# Side-chain swaps in a minibinder against the Obg domain

A loop phenylalanine, surrounded by side chains from two binder helices, is the landmark of this site on the Obg domain of the GTPase Obg from Legionella pneumophila. The binder is a 63-residue miniprotein. All structures and binding effects described here are computed, and none has been measured.

Target sequence: MKFVDEALIKVEAGKGGNGCLSFRREKFIPRGGPDGGDGGDGGSIYFEASSDLNTLIDFRYTRQYKAENGQSGMGGNCTGKKGEDLTIKVPVGTMVYDADTGELLADISQPGVPMLIAQGGFHGLGNTRYKSSVNRSPRQTTPGSPGESRNLRLELRVL

Starting binder: QLITASEVKEMFKKIKDPLERYEAFFKLREDKNISPEGYIELLKLHEKYSAEYMKARFKKQNQ

In silico complex, binder last:
């Protein structure tokens, strides 16, 4: 007789950080060149098998998981910090389904091998990236993009 | 000499394999010679092919 342990969770990768709008401040120069840095990428979500786990019980108490957003760019051409990835440990043999479509997304079978489940958002561009011969003090930036969000059904066969 | 949006489009027309396209996306977005317009085009292409990328990658992972 099969016993099946299940959990429904939501995972959300981090948003990319926005690009910065900034200009160098120099004495006696009314318009400094651009120095806004890019944002950092948002953190991604991975699942990884762990031999130390044999049940999905923890996922009944913590049902939402979010990776860290990337930080915005800063002046001085300073790139924003990348958001930390989140690696979710599950028992060996955990099956990951898309809860909305029913599709099997992954079989988490090998310890030590993280599998990407939600991609972090991509960084935005600071105004320094827009400098050109015809646009020496650009005011354009790009915002960071959102991270992937998924509703997941985790399934584990237990004997 | 920065990679333009048009050059990004042409590069991705030549790549038919969804997994190969996915790898090319991440390699190119780290290229310091990509223009802002090229970068924005690259993000648009990634979004356009997102479902294909996901299907091919998860199918490969699941054997």
């Amino acid at each position: 007789m099969k016993f099946v342990d299940e959990a429904l969770i939501k995972v959300e990768a981090g948003k990319g950080g926005n690009g910065c709008l900034s200009f160098r401040r120099e004495k006696f120069i009314p318009r400094g060149g651009p120095d806004g840095g890019d944002g950092g990428d948002g953190g991604s979500i991975y699942f990884e098998a762990s031999s130390d786990l044999n049940t999905l019980i923890d996922f009944r108490y913590t049902r939402q998981y979010k990776a860290e957003n990337g930080q915005s760019g800063m002046g001085g051409n300073c790139t924003g910090k990348k958001g930390e990835d989140l690696t979710i440990k599950v028992p060996v043999g955990t099956m990951v389904y898309d809860a909305d479509t029913g599709e099997l997304l992954a079989d988490i079978s090998q310890p030590g091998v993280p599998m990407l489940i939600a991609q972090g958002g991509f960084h935005g561009l600071g105004n320094t990236r827009y400098k050109s011969s015809v646009n020496r003090s650009p005011r354009q930036t790009t915002p960071g993009s959102p991270g992937e969000s998924r509703n997941l059904r985790l399934e584990l066969r237990v004997l | 000499q920065l990679i333009t949006a048009s050059e990004v489009k042409e590069m991705f027309k030549k790549i038919k394999d969804p997994l190969e396209r996915y790898e090319a996306f991440f390699k190119l977005r780290e290229d310091k010679n990509i223009s802002p317009e090229g970068y924005i085009e690259l993000l648009k292409l990634h979004e356009k092919y997102s479902a294909e990328y996901m299907k091919a990658r998860f199918k490969k992972q699941n054997q």

At the start, target F122 lies against F25, F26 and R29 of binder helix 2 and against L43 and H46 of helix 3. The beginning of helix 3 meets target H123, L125, R129 and Y130, while its far end crosses the strands bearing target L105 to D107 and M115 to I117. Each variant makes one swap in the incumbent, the best binder so far, and is judged against it.

## R29->W

This helix 2 swap is predicted to be deleterious. R29 forms a salt bridge with target D41 and rests on F122. Tryptophan stays on F122 and hydrogen bonds to target D41 and H123, but binder Y39 loses its packing and backbone hydrogen bond with H123. The bulky indole may compete with Y39 for that histidine.

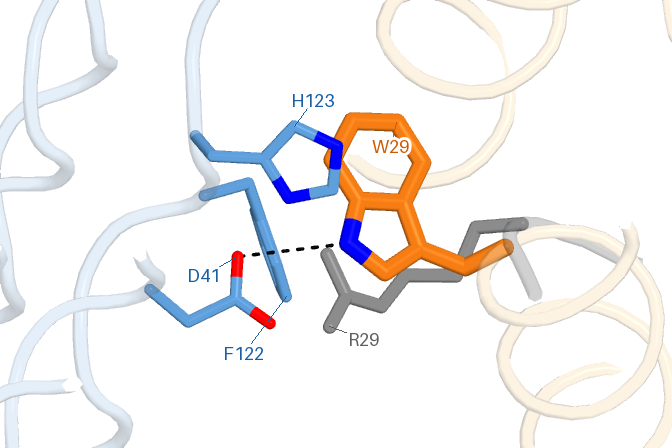
R29->W beside target D41, F122 and H123, with the old side chain gray, the new one orange and target residues blue. Each close-up shows one of several predicted models, with close polar atoms joined by dashes; the description keeps to bonds found in a majority of the models.

## R29->L

Leucine at the same position leaves predicted binding essentially unchanged. It keeps the contact with target F122 and gives up the salt bridge to D41, which suggests that the charge pair adds little here. The starting design remains the incumbent.

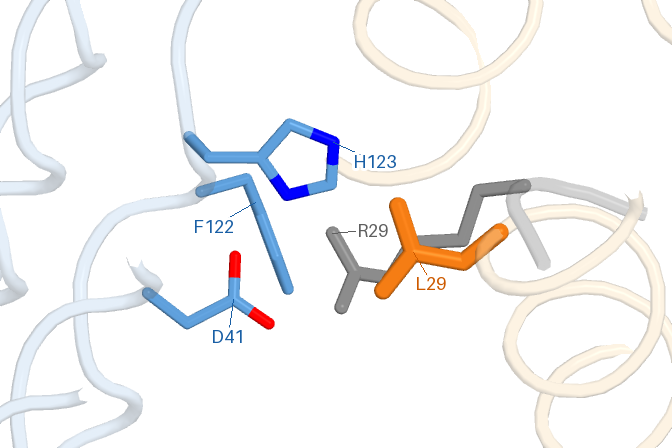
R29->L with target D41, F122 and H123.

## S50->V

The predicted effect of valine in the middle of helix 3 is negative. Both serine and valine only graze target E148, so local contacts do not explain the result. Farther away, binder R57 and Q61 gain hydrogen bonds to the target backbone, while P36 parts from target R129 and F58 from target L105.

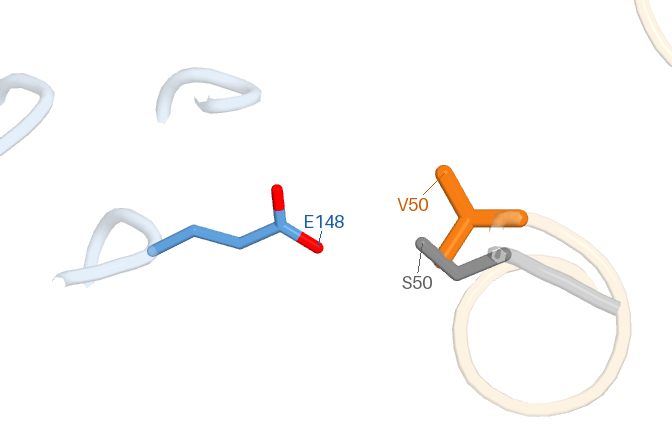
S50->V near target E148, with the old binder superposed on the new pose.

## F58->H

Histidine late in helix 3 is predicted to be neutral and is not carried forward. F58 lies against target L105 and I117, whereas histidine settles on L104. A smaller, more polar ring can apparently find a comparable resting place on these strands.

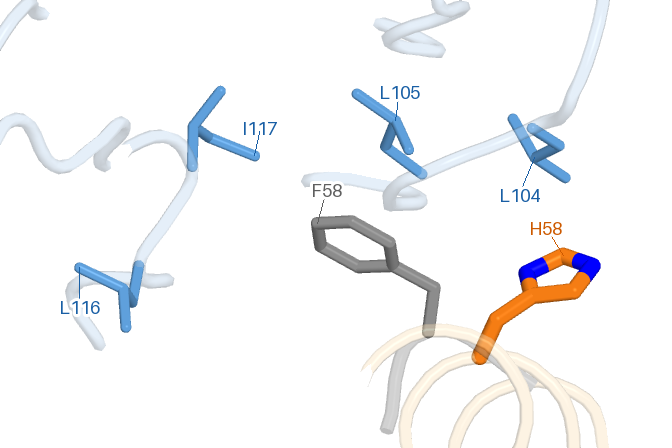
F58->H among target L104, L105, L116 and I117.

## L43->W

This helix 3 variant is a poorer predicted binder. Leucine contacts target F122, and tryptophan retains that contact while spreading onto target T142, P143, G144 and S145. That rather polar stretch may be a poor partner for a large hydrophobic ring, despite the broader contact.

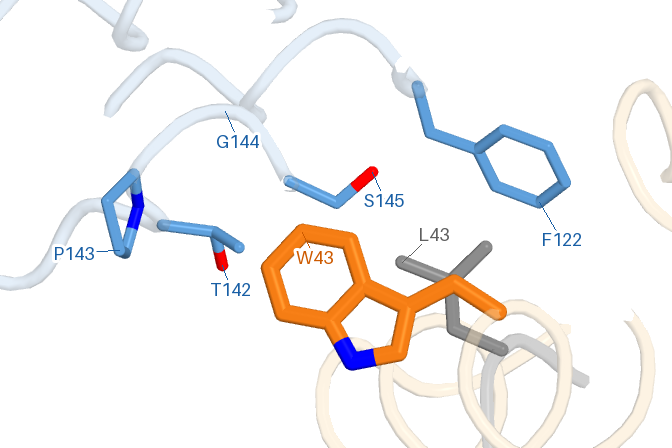
L43->W with target F122 and T142 through S145.

## F25->Y

Adding a hydroxyl to this helix 2 ring is computed to be unfavorable. Both rings sit against target F122, and the contacts reveal no cause. One possibility is that the hydroxyl sheds water without gaining a hydrogen bond in return.

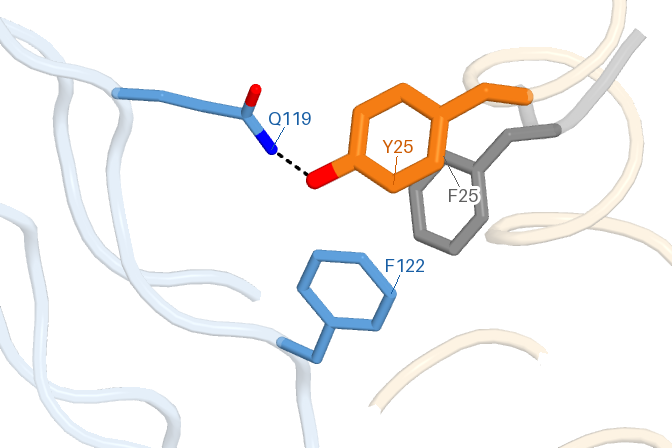
F25->Y beside target Q119 and F122.

## P36->L

Predicted binding is sharply reduced by leucine at the start of helix 3. Proline touches target R129 and Y130. Leucine keeps only Y130, and binder Y39 no longer lies against target H123. Proline's compact, rigid ring suits the first turn of a helix and may help position this end of the interface.

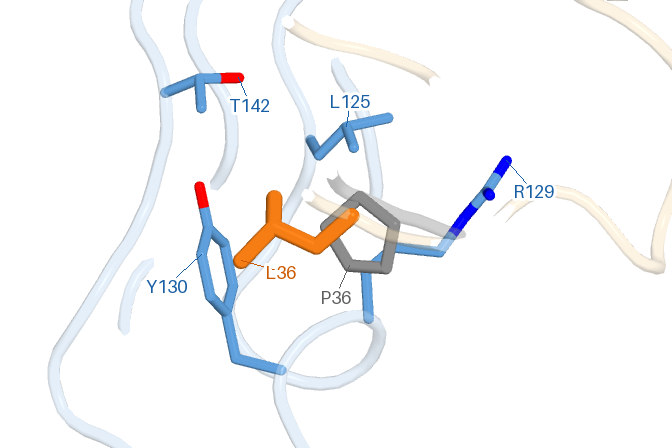
P36->L with target L125, R129, Y130 and T142.

## Q61->W

Tryptophan near the end of helix 3 is predicted to be beneficial. Glutamine contacts only target M115, but the indole covers A106, V113, P114 and M115 and hydrogen bonds to the D107 backbone. Binder M54 also gains contact with target L116, and F58 with target M115. A broad ring with an NH donor plausibly suits this nonpolar patch edged by backbone groups. The variant becomes the incumbent.

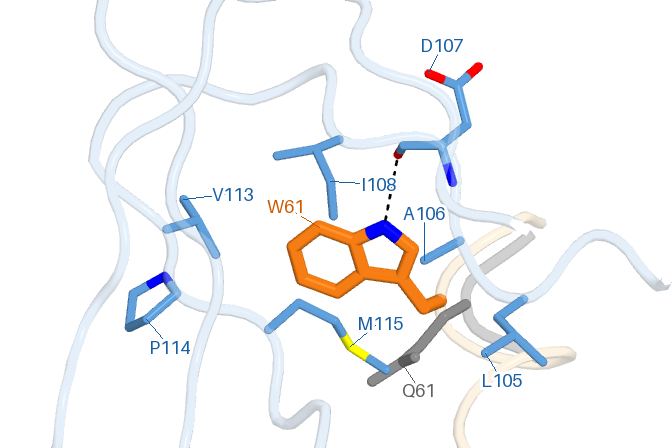
Q61->W amid target L105 through I108 and V113 through M115.

## Y39->I

Isoleucine early in helix 3 gives a much poorer predicted binder. Tyrosine hydrogen bonds to both the backbone and the side chain of target H123 and lies against H123 and L125. Isoleucine retains only L125, and the hydrogen bond that binder R29 makes to H123 in this incumbent also disappears. Nonpolar contact alone seems unable to replace the tyrosine's polar attachment.

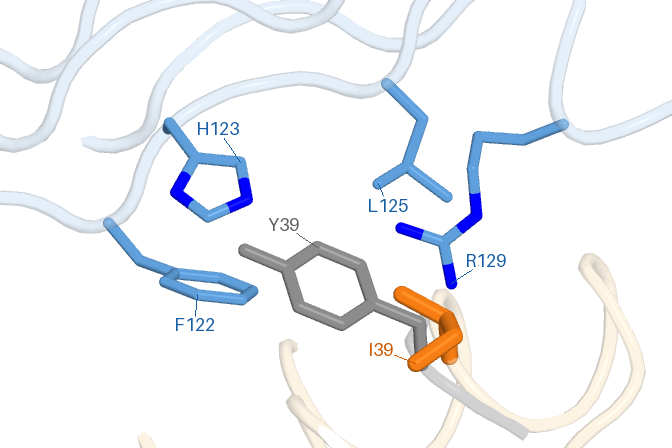
Y39->I with target F122, H123, L125 and R129.

## N62->E

Glutamate at the tip of helix 3 has a negative predicted effect. N62 hydrogen bonds to the backbone of target L105 and D107, whereas glutamate finds no lasting partner. An amide can both donate and accept hydrogen bonds along a strand, and the longer carboxylate, which only accepts, probably cannot match that pattern.

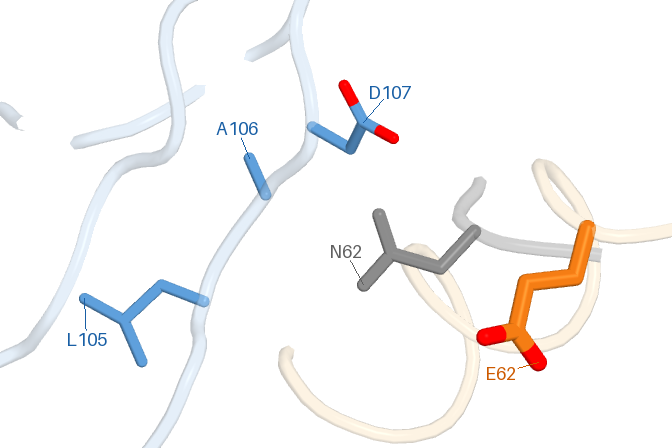
N62->E beside target L105, A106 and D107.

## L43->F

Phenylalanine at position 43 is computed to be unfavorable. The ring trades leucine's contact with target F122 for one with S145, and binder R29 loses its hydrogen bond to target H123. Together with the tryptophan variant, this suggests that aromatic rings fit this space poorly.

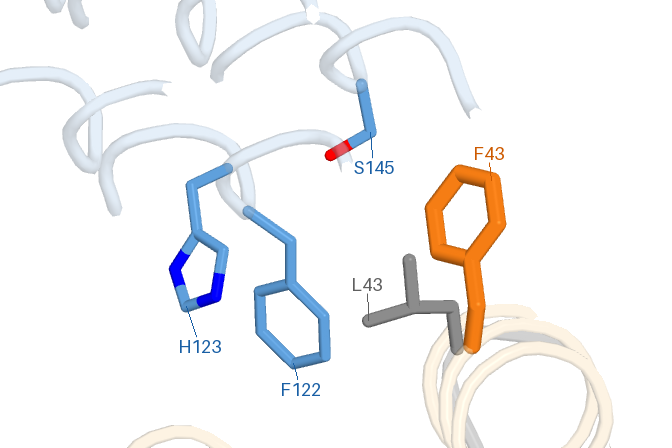
L43->F with target F122, H123 and S145.

## F26->R

Predicted binding is improved by arginine at this helix 2 position. F26 lies on target F122, yet arginine makes no persistent contact with the target. Binder H46 gains a hydrogen bond to target Q119, so the benefit may be indirect, although the contacts do not establish its source. The new incumbent carries Q61->W + F26->R.

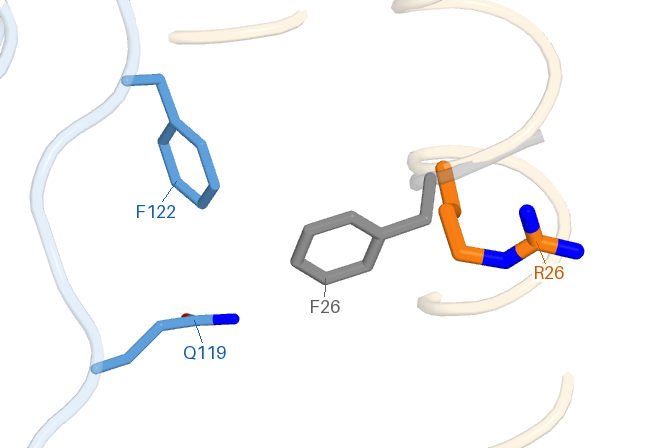
F26->R near target Q119 and F122.

## R29->L alongside R26 and W61

In this background, leucine at position 29 is predicted to be deleterious. It still touches target F122 but forfeits the D41 salt bridge and the H123 hydrogen bond. Binder H46 also releases target Q119, and F58 leaves target R150. R29 lacks the H123 bond in the starting design, which may be why the same swap is neutral there.

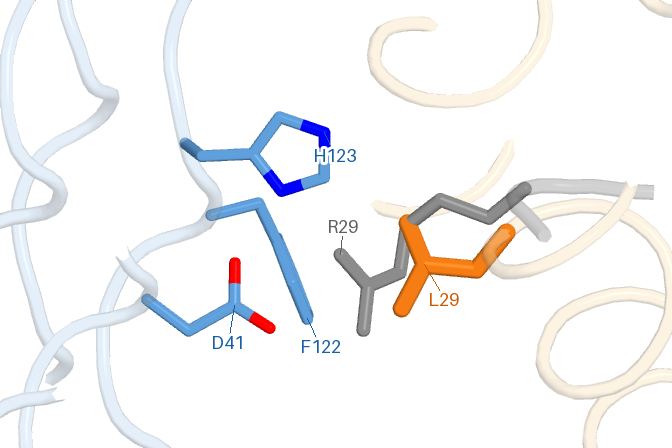
R29->L next to target D41, F122 and H123.

## Y39->I alongside R26 and W61

Isoleucine at position 39 again has a strongly negative predicted effect. Contact with target L125 survives, but the hydrogen bonds to H123 do not. Binder R57 gains a salt bridge to target E148 and a hydrogen bond to the L116 backbone, apparently too little to compensate.

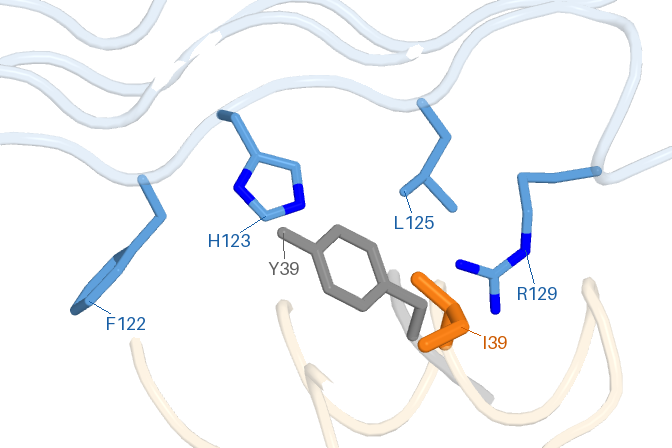
Y39->I beside target F122, H123, L125 and R129.

## F58->R

Arginine at position 58 is computed to be highly unfavorable. In the incumbent, F58 rests on target L105, M115 and R150. Arginine keeps only L105, adding a salt bridge to target E103 and a hydrogen bond to the L104 backbone, while binder R29, H46 and M54 all lose contacts. Given the neutral histidine swap in the starting design, a flat, largely uncharged ring seems to suit this surface better than a flexible cation.

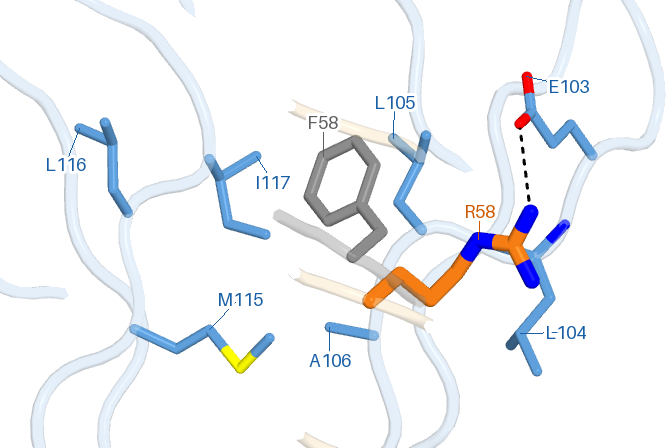
F58->R with target E103 through A106 and M115 through I117.

## L43->H

With histidine at position 43, predicted binding is reduced. Leucine sits firmly against target F122, while histidine merely brushes it. All the rings tried here fall short, pointing to a preference for leucine's branched aliphatic shape.

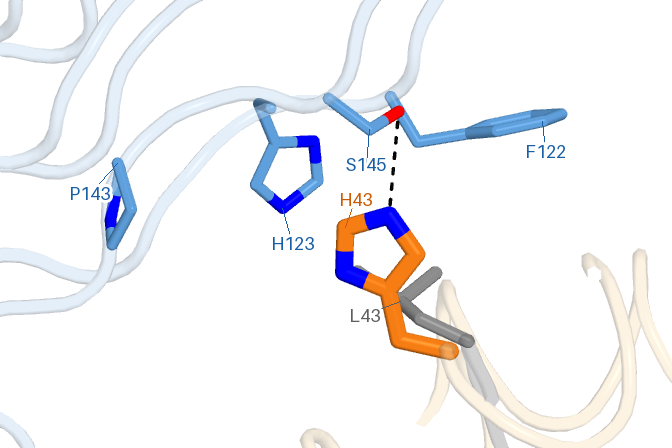
L43->H among target F122, H123, P143 and S145.

## R29->E

Reversing the charge at position 29 is predicted to be neutral, and the incumbent keeps its arginine. Glutamate replaces the salt bridge with a like charge near target D41, but preserves the F122 contact and the H123 hydrogen bond. Set beside the leucine variant, this suggests that H123 matters more than D41 in this background. The bond from binder H46 to target Q119 is lost without evident cost, which cautions against crediting it for the F26->R result.

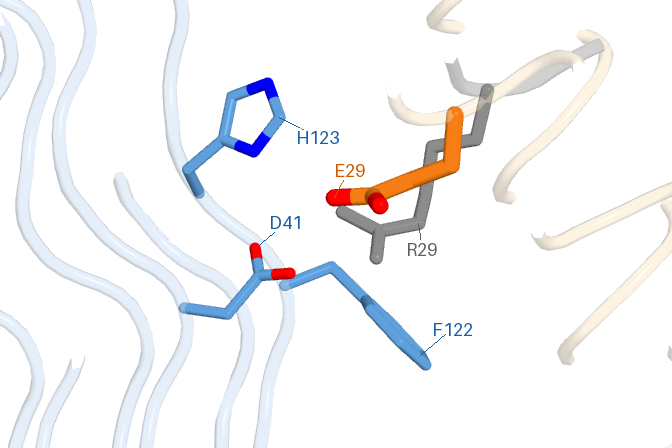
R29->E with target D41, F122 and H123.

## F25->Y alongside R26 and W61

Tyrosine at position 25 once more yields a poorer predicted binder. The ring stays on target F122, but binder R29 and H46 lose their hydrogen bonds to target H123 and Q119. New contacts from binder S50 to target E148 and from M54 to target Q119 do not rescue it. The hydroxyl appears unwelcome in both backgrounds.

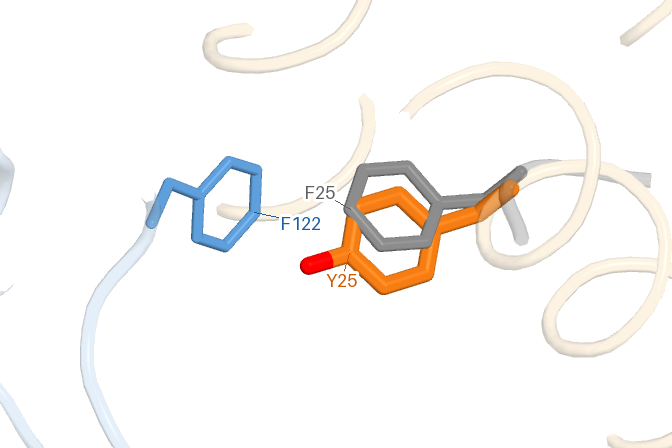
F25->Y against target F122.

## Y39->T

Threonine at position 39 is predicted to be strongly deleterious. Like isoleucine, it touches target L125 and loses the hydrogen bonds to H123. Threonine has a hydroxyl too, but probably holds it too close to the helix to reach the histidine.

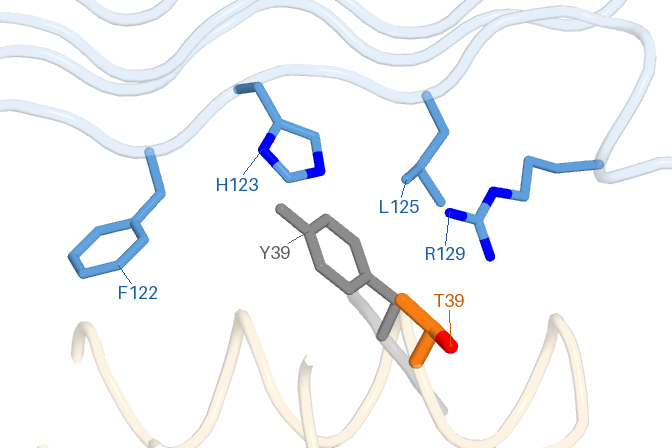
Y39->T with target F122, H123, L125 and R129.

## The final design: F26->R + Q61->W

The best design carries F26->R + Q61->W. It is a far better predicted binder than the starting design, and its interface is modelled with confidence.

Final binder: QLITASEVKEMFKKIKDPLERYEAFRKLREDKNISPEGYIELLKLHEKYSAEYMKARFKKWNQ

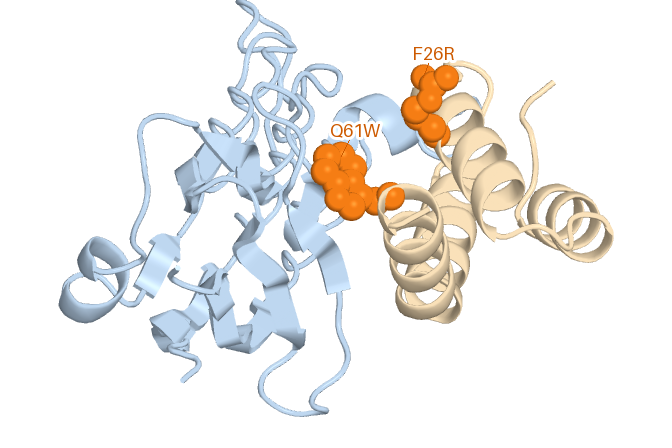
The final complex, with the target pale blue, the binder pale orange and the changed side chains R26 and W61 as orange spheres.

## What this target wants from a binder

At the target loop bearing F122, the predictions favor close nonpolar packing combined with hydrogen bonds to H123. Binder F25 and L43 lie against F122, as does the untested H46. Binder Y39 reaches target H123, and the compact P36 meets target Y130; every replacement tried at these two positions carries a large predicted cost. In the final background, position 29 accepts either charge on a polar side chain that bonds to target H123, and position 26 does better as arginine than as phenylalanine, for unclear reasons.

On the target strands, the predictions favor a ring at binder position 58, tryptophan at 61 to cover the patch around target A106, V113, P114 and M115, and an amide at 62 to pair with the backbone.

They disfavor shorter side chains at binder position 39, leucine at 36, rings at 43, tyrosine at 25, valine at 50, arginine at 58 and glutamate at 62. At 29 they disfavor tryptophan and, in the final background, leucine. An added salt bridge or a wider footprint does not by itself improve predicted binding.